# Fitting a minibinder to oxidized purine nucleoside triphosphate hydrolase

A patch of aromatic and aliphatic side chains bordered by charged residues poses a double problem: a binder has to cover the greasy surface while giving nearby polar groups partners to replace the water they lose. This site on oxidized purine nucleoside triphosphate hydrolase is such a patch.

Target sequence: MTISSIVGNKAKKLFTLAFIRRDNQVLLGLKKRGFGVGKWNGFGGKLNPNETLIDAAQRELEEECGLRSDHLAKMGVLYFEFEDNPVLMEVHVFQTSDFTGEVKESEEMKPQWYDLRDVPFSRMWPDDVFWWPYLLEERKFTGYFKYKDQETIVDYVIEETAAL

Starting minibinder: SREVDRLARELRAIARRLSRRDPRFAGLFFLIERMLESVGEGLRGRDPAALRVARQHAEIIRNAFRRFAGDPEFQRLLRLIDELQREVDRLQ

Predicted complex (target, then binder):
């Protein structure tokens, strides 16, 4: 069964997720409040009205960790279904190693550089390990993950793709 | 099962070595852990769905790390995954 057949015409809400890379490191943020509190993640959020995906990703990056980039590369699209919510999350994933500014803690996130060998997967969303290899190799992906709760994936599809 | 436990220990050891050797194996250890969790759940509960998920994890590992198909230690890891799958099939 393909991802597009699974997600079909279901209602979707758009989100961004951006990862910053430097040498053998990735910048992650510890979520300080709200959905996913206590987990390490990239930086992102909901789109504002009339915002493009790129605009939203750039805005969220600066708001959450102080960094700016005009060079966010499209890496993937993830669809999340939570059993008690009829609206899917459609998350557009970006990455870059070309950024400016200085890392700063925000009200939403406590940023920290992690060596790529020390990425704290046990304290991240469970789906991350399924697409992380593609992210590191700059191979584009699409994914669908159905969650029973914030810790339990009950169904999933992950695919490499040439087109986003 | 003692054979499943032995295979699980070997798989974890190889995945750790690969992940420490090369950051491009980031996540491999956790994918192996999730596969082994599904095997354990499937065997304890006699749950075919959990065992199907374990086989799905094996295929994800093959595809995600396909650039390492020529790596001898990664190939040994893949052979141990195959052996685990055969042992699980025998126990059903």
């Amino acid at each position: 069964m393909t991802i597009s057949s699974i997600v079909g015409n279901k209602a979707k809400k758009l989100f961004t997720l951006a990862f910053i890379r430097r040498d053998n490191q990735v910048l992650l943020g510890l979520k300080k409040r709200g959905f996913g509190v206590g987990k390490w993640n990239g930086f992102g959020g909901k789109l504002n009205p009339n915002e493009t995906l790129i605009d939203a990703a750039q805005r969220e990056l600066e708001e959450e960790c102080g960094l700016r980039s005009d060079h966010l590369a499209k890496m993937g699209v993830l669809y999340f279904e939570f059993e008690d919510n009829p609206v899917l999350m459609e998350v557009h994933v970006f990455q870059t190693s070309d950024f400016t500014g200085e890392v700063k803690e925000s009200e939403e996130m406590k940023p920290q550089w992690y060596d790529l060998r020390d990425v704290p997967f046990s304290r991240m969303w469970p789906d991350d390990v399924f697409w992380w290899p593609y992210l590191l190799e700059e191979r584009k992906f699409t994914g669908y993950f159905k969650y029973k709760d914030q810790e339990t994936i009950v169904d999933y599809v992950i695919e490499e793709t040439a087109a986003l | 099962s003692r054979e499943v436990d032995r295979l699980a220990r070997e798989l974890r050891a190889i995945a750790r070595r690969l992940s420490r050797r090369d950051p491009r194996f980031a996540g491999l250890f956790f994918l192996i852990e999730r596969m082994l969790e599904s095997v354990g759940e499937g065997l304890r509960g006699r749950d075919p769905a959990a065992l199907r998920v374990a086989r799905q994890h094996a295929e994800i590992i093959r595809n995600a790390f396909r650039r390492f198909a020529g790596d001898p230690e990664f190939q040994r890891l893949l052979r141990l995954i195959d052996e685990l799958q055969r042992e699980v099939d025998r126990l059903q």

All structures and outcomes here are computed predictions rather than measurements, and real binding may differ.

The site centres on a helical stretch of the target, from Val129 to Glu137. Loops carrying Leu116, Phe121 and Arg139 flank it, as does a strand carrying Tyr156. Each trial mutates the best design so far, called the template.

## Trial 1: G27D

Gly27, in a binder loop, only grazes the target's Phe121 and Val129. How would you summarise the binding consequence of G27D?

Prediction: Greatly reduced binding. No reliable bound arrangement emerges. Aspartate probably brings bulk and charge too close to nonpolar side chains, and the loop may also need glycine's flexibility. The starting design remains the template.

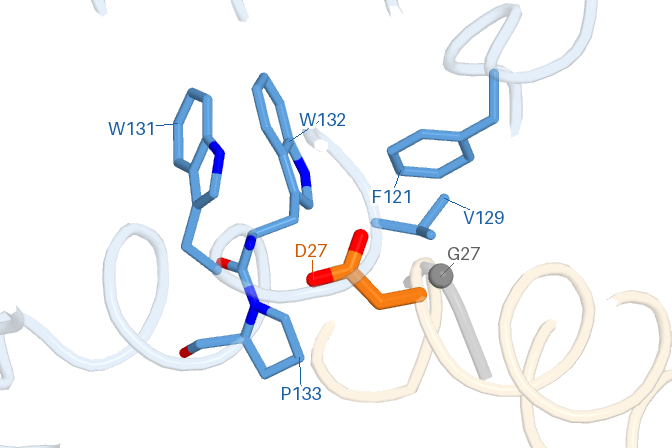
G27D laid onto the earlier pose, with the old residue gray, the new one orange, and target residues including Phe121, Val129 and Trp132 blue. Only one of the repeated predictions is pictured each time, with dashes for its possible hydrogen bonds; the text counts only contacts that most of the models share.

## Trial 2: A26S

In the same binder loop, Ala26 lightly touches the target's Leu116, Phe121, Trp132, Pro133 and Leu136. Does the A26S variant hold on to the target more tightly?

Prediction: Seemingly yes. Ser26 rests against Leu116 and hydrogen-bonds to its backbone and to Trp132, while the binder's Pro23 gains contact with the target's Asn24. A small hydroxyl appears to satisfy polar groups in an otherwise greasy niche. A26S joins the template.

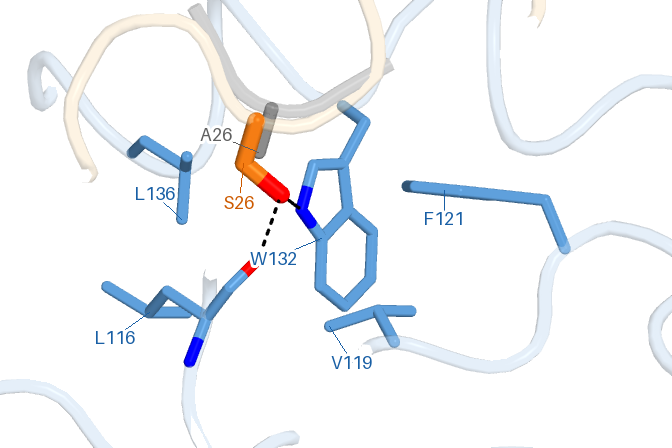
A26S among the target's Leu116, Phe121 and Trp132.

## Trial 3: S26D

The binder's Ser26 now hydrogen-bonds to the target's Leu116 backbone and Trp132. Does S26D make this a better or a worse binder?

Prediction: A much worse binder. Asp26 lies against the target's Phe121 and makes neither bond. The binder's Arg20 also loses its salt bridge to Asp118, and Pro23 leaves the target's Asn24 and Leu116. Unlike serine, a carboxylate cannot donate a hydrogen bond, and it is probably costly to bury here. Ser26 stays.

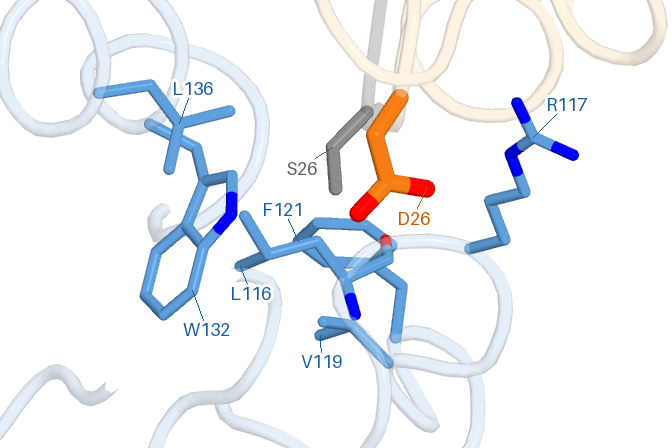
S26D near the target's Leu116, Phe121 and Trp132.

## Trial 4: R67N

Arg67, in the loop after the binder's third helix, leans on the target's Glu137 and forms a salt bridge with it. Is R67N enhancing, neutral or detrimental for affinity?

Prediction: Strongly detrimental. The variant cannot be placed on the target with confidence. Asparagine is short and neutral, so losing the charge pair is the likely cause. The template keeps Arg67.

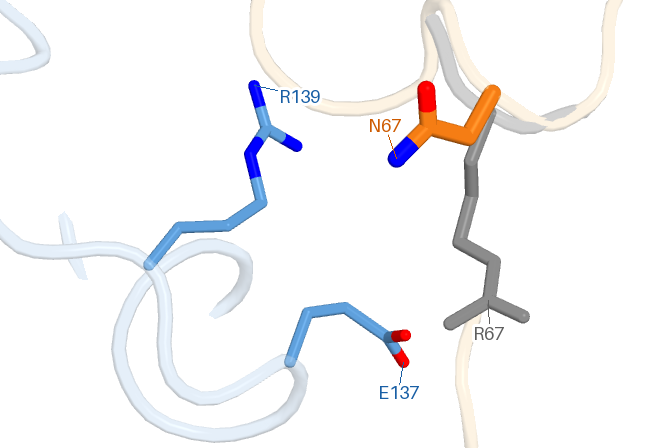
R67N overlaid on the earlier pose, beside the target's Glu137 and Arg139.

## Trial 5: N63I

Asn63, in the binder's third helix, hydrogen-bonds through its backbone to the target's Arg139. If N63I were made, would binding suffer?

Prediction: Yes, severely. Ile63 merely brushes the target's Tyr134 and Arg139, and the binder's His57 loses its hydrogen bond to Tyr156. A branched side chain may alter how the helix sits, disturbing even a backbone bond. Asn63 is retained.

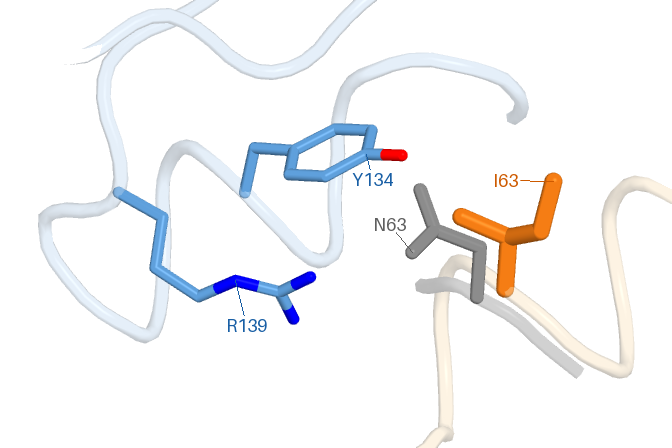
N63I with the target's Tyr134 and Arg139.

## Trial 6: F65D

Phe65 ends the binder's third helix and rests on the target's Pro133. Is there any binding benefit from F65D?

Prediction: None. It is a major liability, leaving no dependable model of the complex. Aromatic rings stack well against proline, and a small charged group presumably cannot replace that contact. The mutation is dropped.

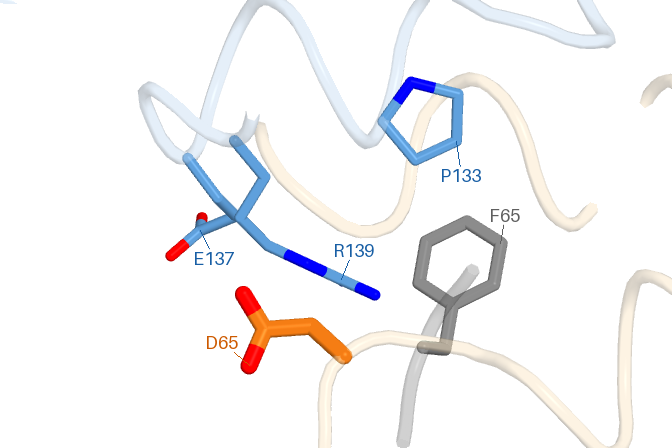
F65D superimposed on the earlier pose, near the target's Pro133, Glu137 and Arg139.

## Trial 7: Q56I

Gln56, in the binder's third helix, lies against the target's Tyr156 and hydrogen-bonds to its backbone. What is the binding consequence of Q56I?

Prediction: Sharply reduced binding. Ile56 contacts the target's Glu137 instead, the binder's Arg20 parts from Asp118, and its Pro23 leaves Asn24 and Leu116. Isoleucine's side chain cannot hydrogen-bond, which may release the helix from the target strand. The template is unchanged.

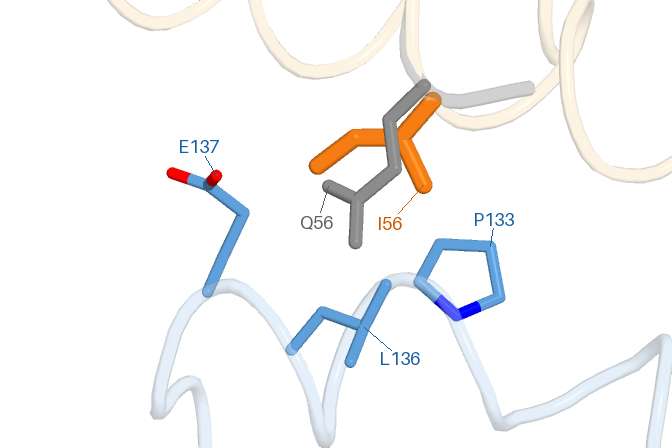
Q56I with the old binder laid onto the new pose, near the target's Pro133, Leu136 and Glu137.

## Trial 8: A64P

Ala64, in the binder's third helix, nestles against the target's Pro133 and Tyr134, and its backbone hydrogen-bonds to Arg139. Does the A64P variant hold on more tightly?

Prediction: Seemingly not; its grip loosens greatly. Pro64 keeps those contacts, but the binder shifts, and its Arg20, Pro23 and Ser26 lose their respective links to Asp118, Asn24 and Trp132. Proline probably distorts the helix, with effects that reach across the interface. Ala64 stays.

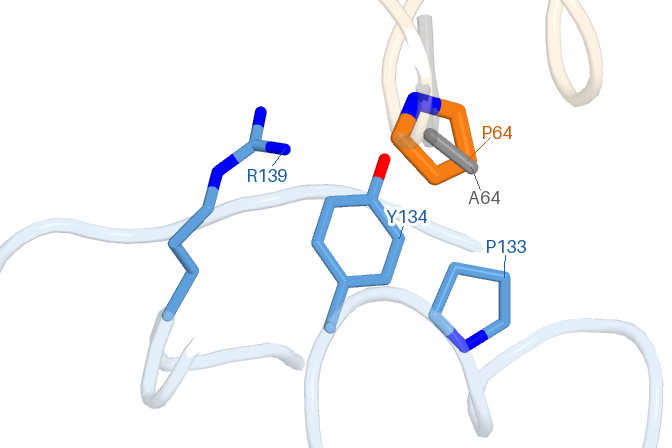
A64P against the target's Pro133, Tyr134 and Arg139.

## Trial 9: F65V

The binder's Phe65 still covers the target's Pro133. Would you judge the F65V variant a better or a worse binder?

Prediction: A far worse binder, with no trustworthy placement on the target. Valine is nonpolar yet fares as poorly as aspartate, suggesting that the ring's size and shape matter, either for contacting Pro133 or for supporting the binder's fold. Phe65 is kept.

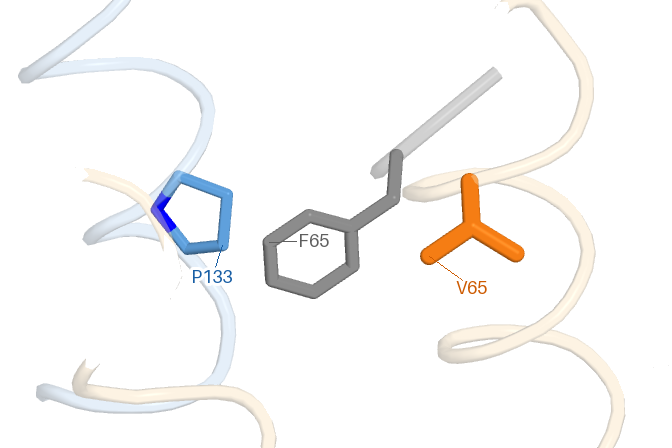
F65V laid onto the earlier pose, next to the target's Pro133.

## Trial 10: R66E

The binder's loop residue Arg66 forms a salt bridge with the target's Glu160, but also presses against the similarly charged Arg139. How would you classify R66E: enhancing, neutral or detrimental?

Prediction: Highly detrimental. Glu66 scarcely reaches Arg139, the Glu160 bridge is gone, and so is the one between the binder's Arg20 and Asp118. Pairing with Glu160 apparently matters more than relieving repulsion from Arg139. Arg66 remains.

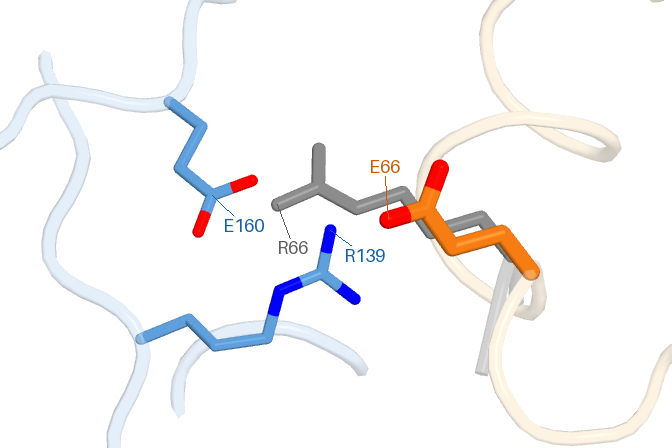
R66E with the target's Arg139 and Glu160.

## Trial 11: Q56R

The binder's Gln56 touches the target's Tyr156 and bonds to its backbone. Would binding suffer with Q56R?

Prediction: No, it would actually improve. Arg56 preserves both interactions, so the contacts alone do not explain the gain. One possibility is that a long hydrogen-bond donor does better with a positive charge, since the target's Asp155 lies nearby. Q56R is carried forward alongside A26S.

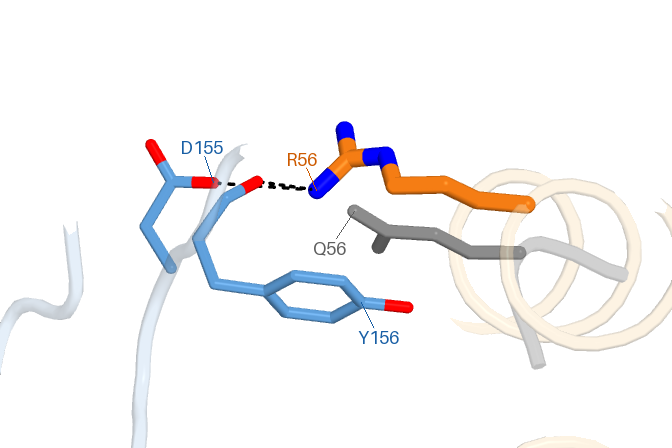
Q56R beside the target's Asp155 and Tyr156.

## Trial 12: R34M+F65V

Arg34, in the binder's second helix, lies against the target's Phe130, while Phe65 sits on Pro133. Does R34M+F65V bring any binding benefit?

Prediction: None. The pair is a serious liability, and no convincing complex forms. F65V was already very damaging alone and could account for this, so the effect of Met34 remains unknown. Neither mutation is kept.

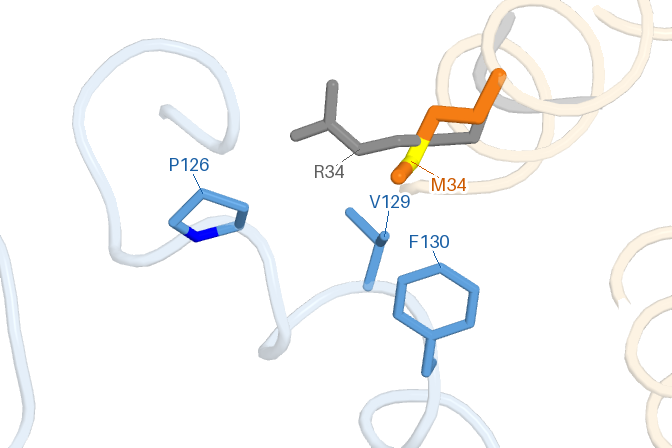
R34M near the target's Pro126, Val129 and Phe130.

## Trial 13: N63L

The backbone of the binder's Asn63 hydrogen-bonds to the target's Arg139. In brief, what does N63L do to binding?

Prediction: Reduced binding. Leu63 keeps that bond, and the binder's Arg20 gains a backbone hydrogen bond to the target's Arg117, so the contacts leave the decline unexplained. Leucine suits helices better than isoleucine, perhaps explaining the milder loss, but this position may disfavor bulky nonpolar groups generally. Asn63 stays.

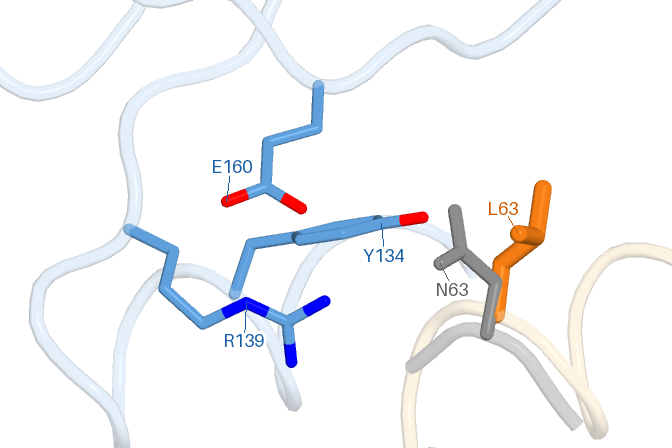
N63L with the target's Tyr134, Arg139 and Glu160.

## Trial 14: S26W+R67Y

In the binder's loops, Ser26 hydrogen-bonds to the target's Leu116 backbone and Trp132, and Arg67 pairs with Glu137. Does S26W+R67Y tighten the hold on the target?

Prediction: Seemingly not; the grip loosens drastically, and the binder's position becomes uncertain. Tryptophan may overfill the serine's niche, and tyrosine cannot replace the salt bridge, but their effects cannot be separated here. The template stands.

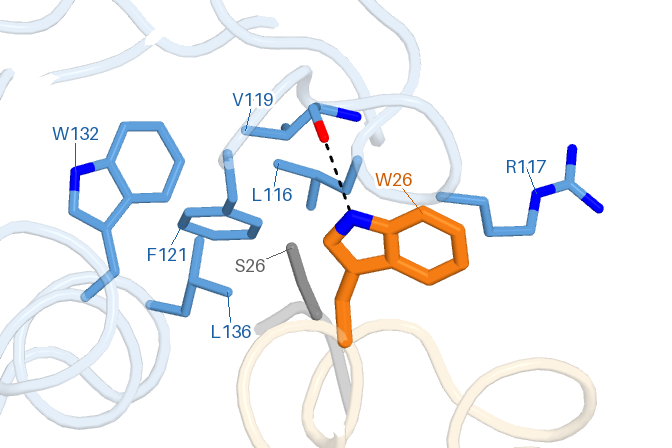
S26W among the target's Leu116, Phe121, Trp132 and Leu136.

## Trial 15: F30E+I60T

Phe30, in the binder's second helix, contacts the target's Phe121, Ser122 and Val129. Ile60, in its third helix, contacts the target's Phe130, Tyr156 and Ile158. Does F30E+I60T give a better or a worse binder?

Prediction: A better binder. Glu30 still lies against Phe121 and Val129, Thr60 trades nonpolar packing for a hydrogen bond to Tyr156, and the binder's Arg34 gains one to the backbone of the target's Pro126. The new bonds may outweigh the lost packing, though neither mutation can be credited alone. Both enter the template.

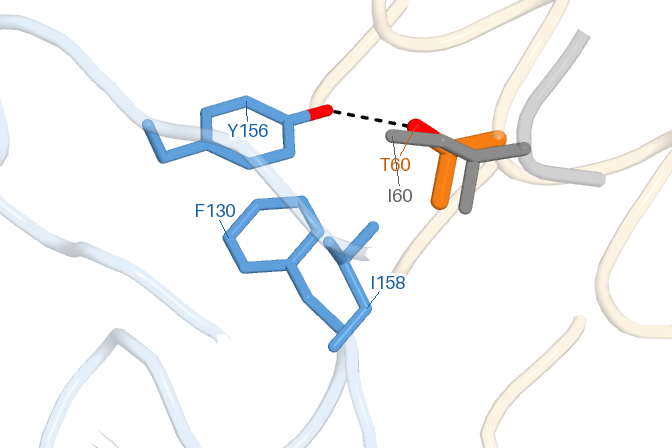
I60T with the target's Phe130, Tyr156 and Ile158.

## Trial 16: E30Y+N63S

The binder's Glu30 touches the target's Phe121 and Val129, and its Asn63 backbone bonds to Arg139. Is E30Y+N63S enhancing, neutral or detrimental?

Prediction: Roughly neutral. The binder adopts a different pose, in which Tyr30 hydrogen-bonds to the target's Leu116 backbone and settles among Phe121, Trp132, Pro133 and Leu136. Ser63 has no consistent partner on the target. Gains and losses may cancel, and the template is retained.

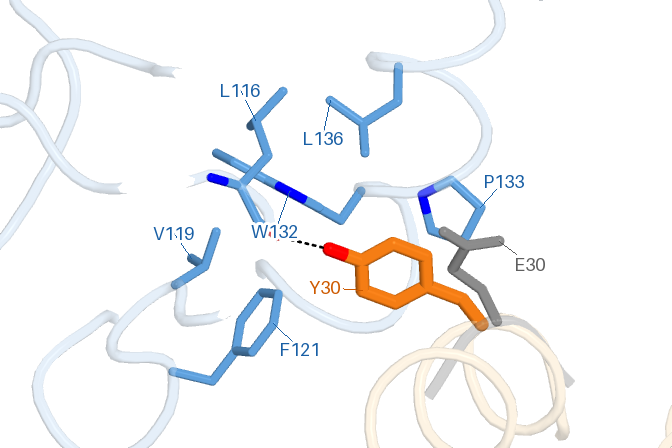
E30Y with the old binder laid onto the new pose, among the target's Leu116, Phe121, Trp132 and Pro133.

## What this target wants from a binder

The best design is A26S+F30E+Q56R+I60T. It is predicted to bind far better than the start, with a confidently modelled interface.

Final sequence: SREVDRLARELRAIARRLSRRDPRFSGLFELIERMLESVGEGLRGRDPAALRVARRHAETIRNAFRRFAGDPEFQRLLRLIDELQREVDRLQ

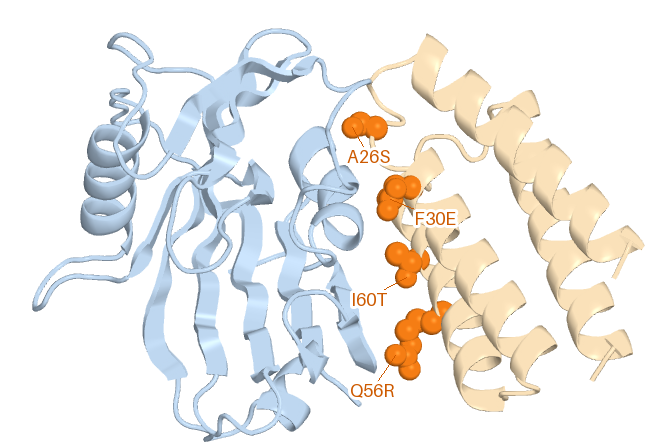
The final complex, with the target pale blue, the binder pale orange and the side chains changed from the start as orange spheres.

At the centre, the predictions favor nonpolar cover for the target's helical stretch: binder Leu31 on Val129 and Phe130, a small, helix-friendly Ala64 on Pro133 and Tyr134, and an aromatic Phe65 on Pro133.

Around it, they favor well-placed polar groups. Binder position 26 suits a small, neutral hydroxyl that reaches the Leu116 backbone and Trp132. Position 56 suits a long hydrogen-bond donor for the Tyr156 backbone, and in the final model Arg56 also forms a salt bridge with Asp155. The binder's His57 and Thr60 hydrogen-bond to Tyr156 as well, although Thr60 was only tested together with Glu30. Position 30 need not be aromatic. At the rim, positive side chains at binder positions 66 and 67 pair with the target's Glu160 and Glu137.

The predictions disfavor aspartate at binder positions 26, 27 and 65, valine at 65, proline at 64, isoleucine at 56, bulky aliphatic residues at 63, and giving up the positive charge at 66 or 67. Several of these changes also break distant contacts in the models, so judge each mutation across the whole interface.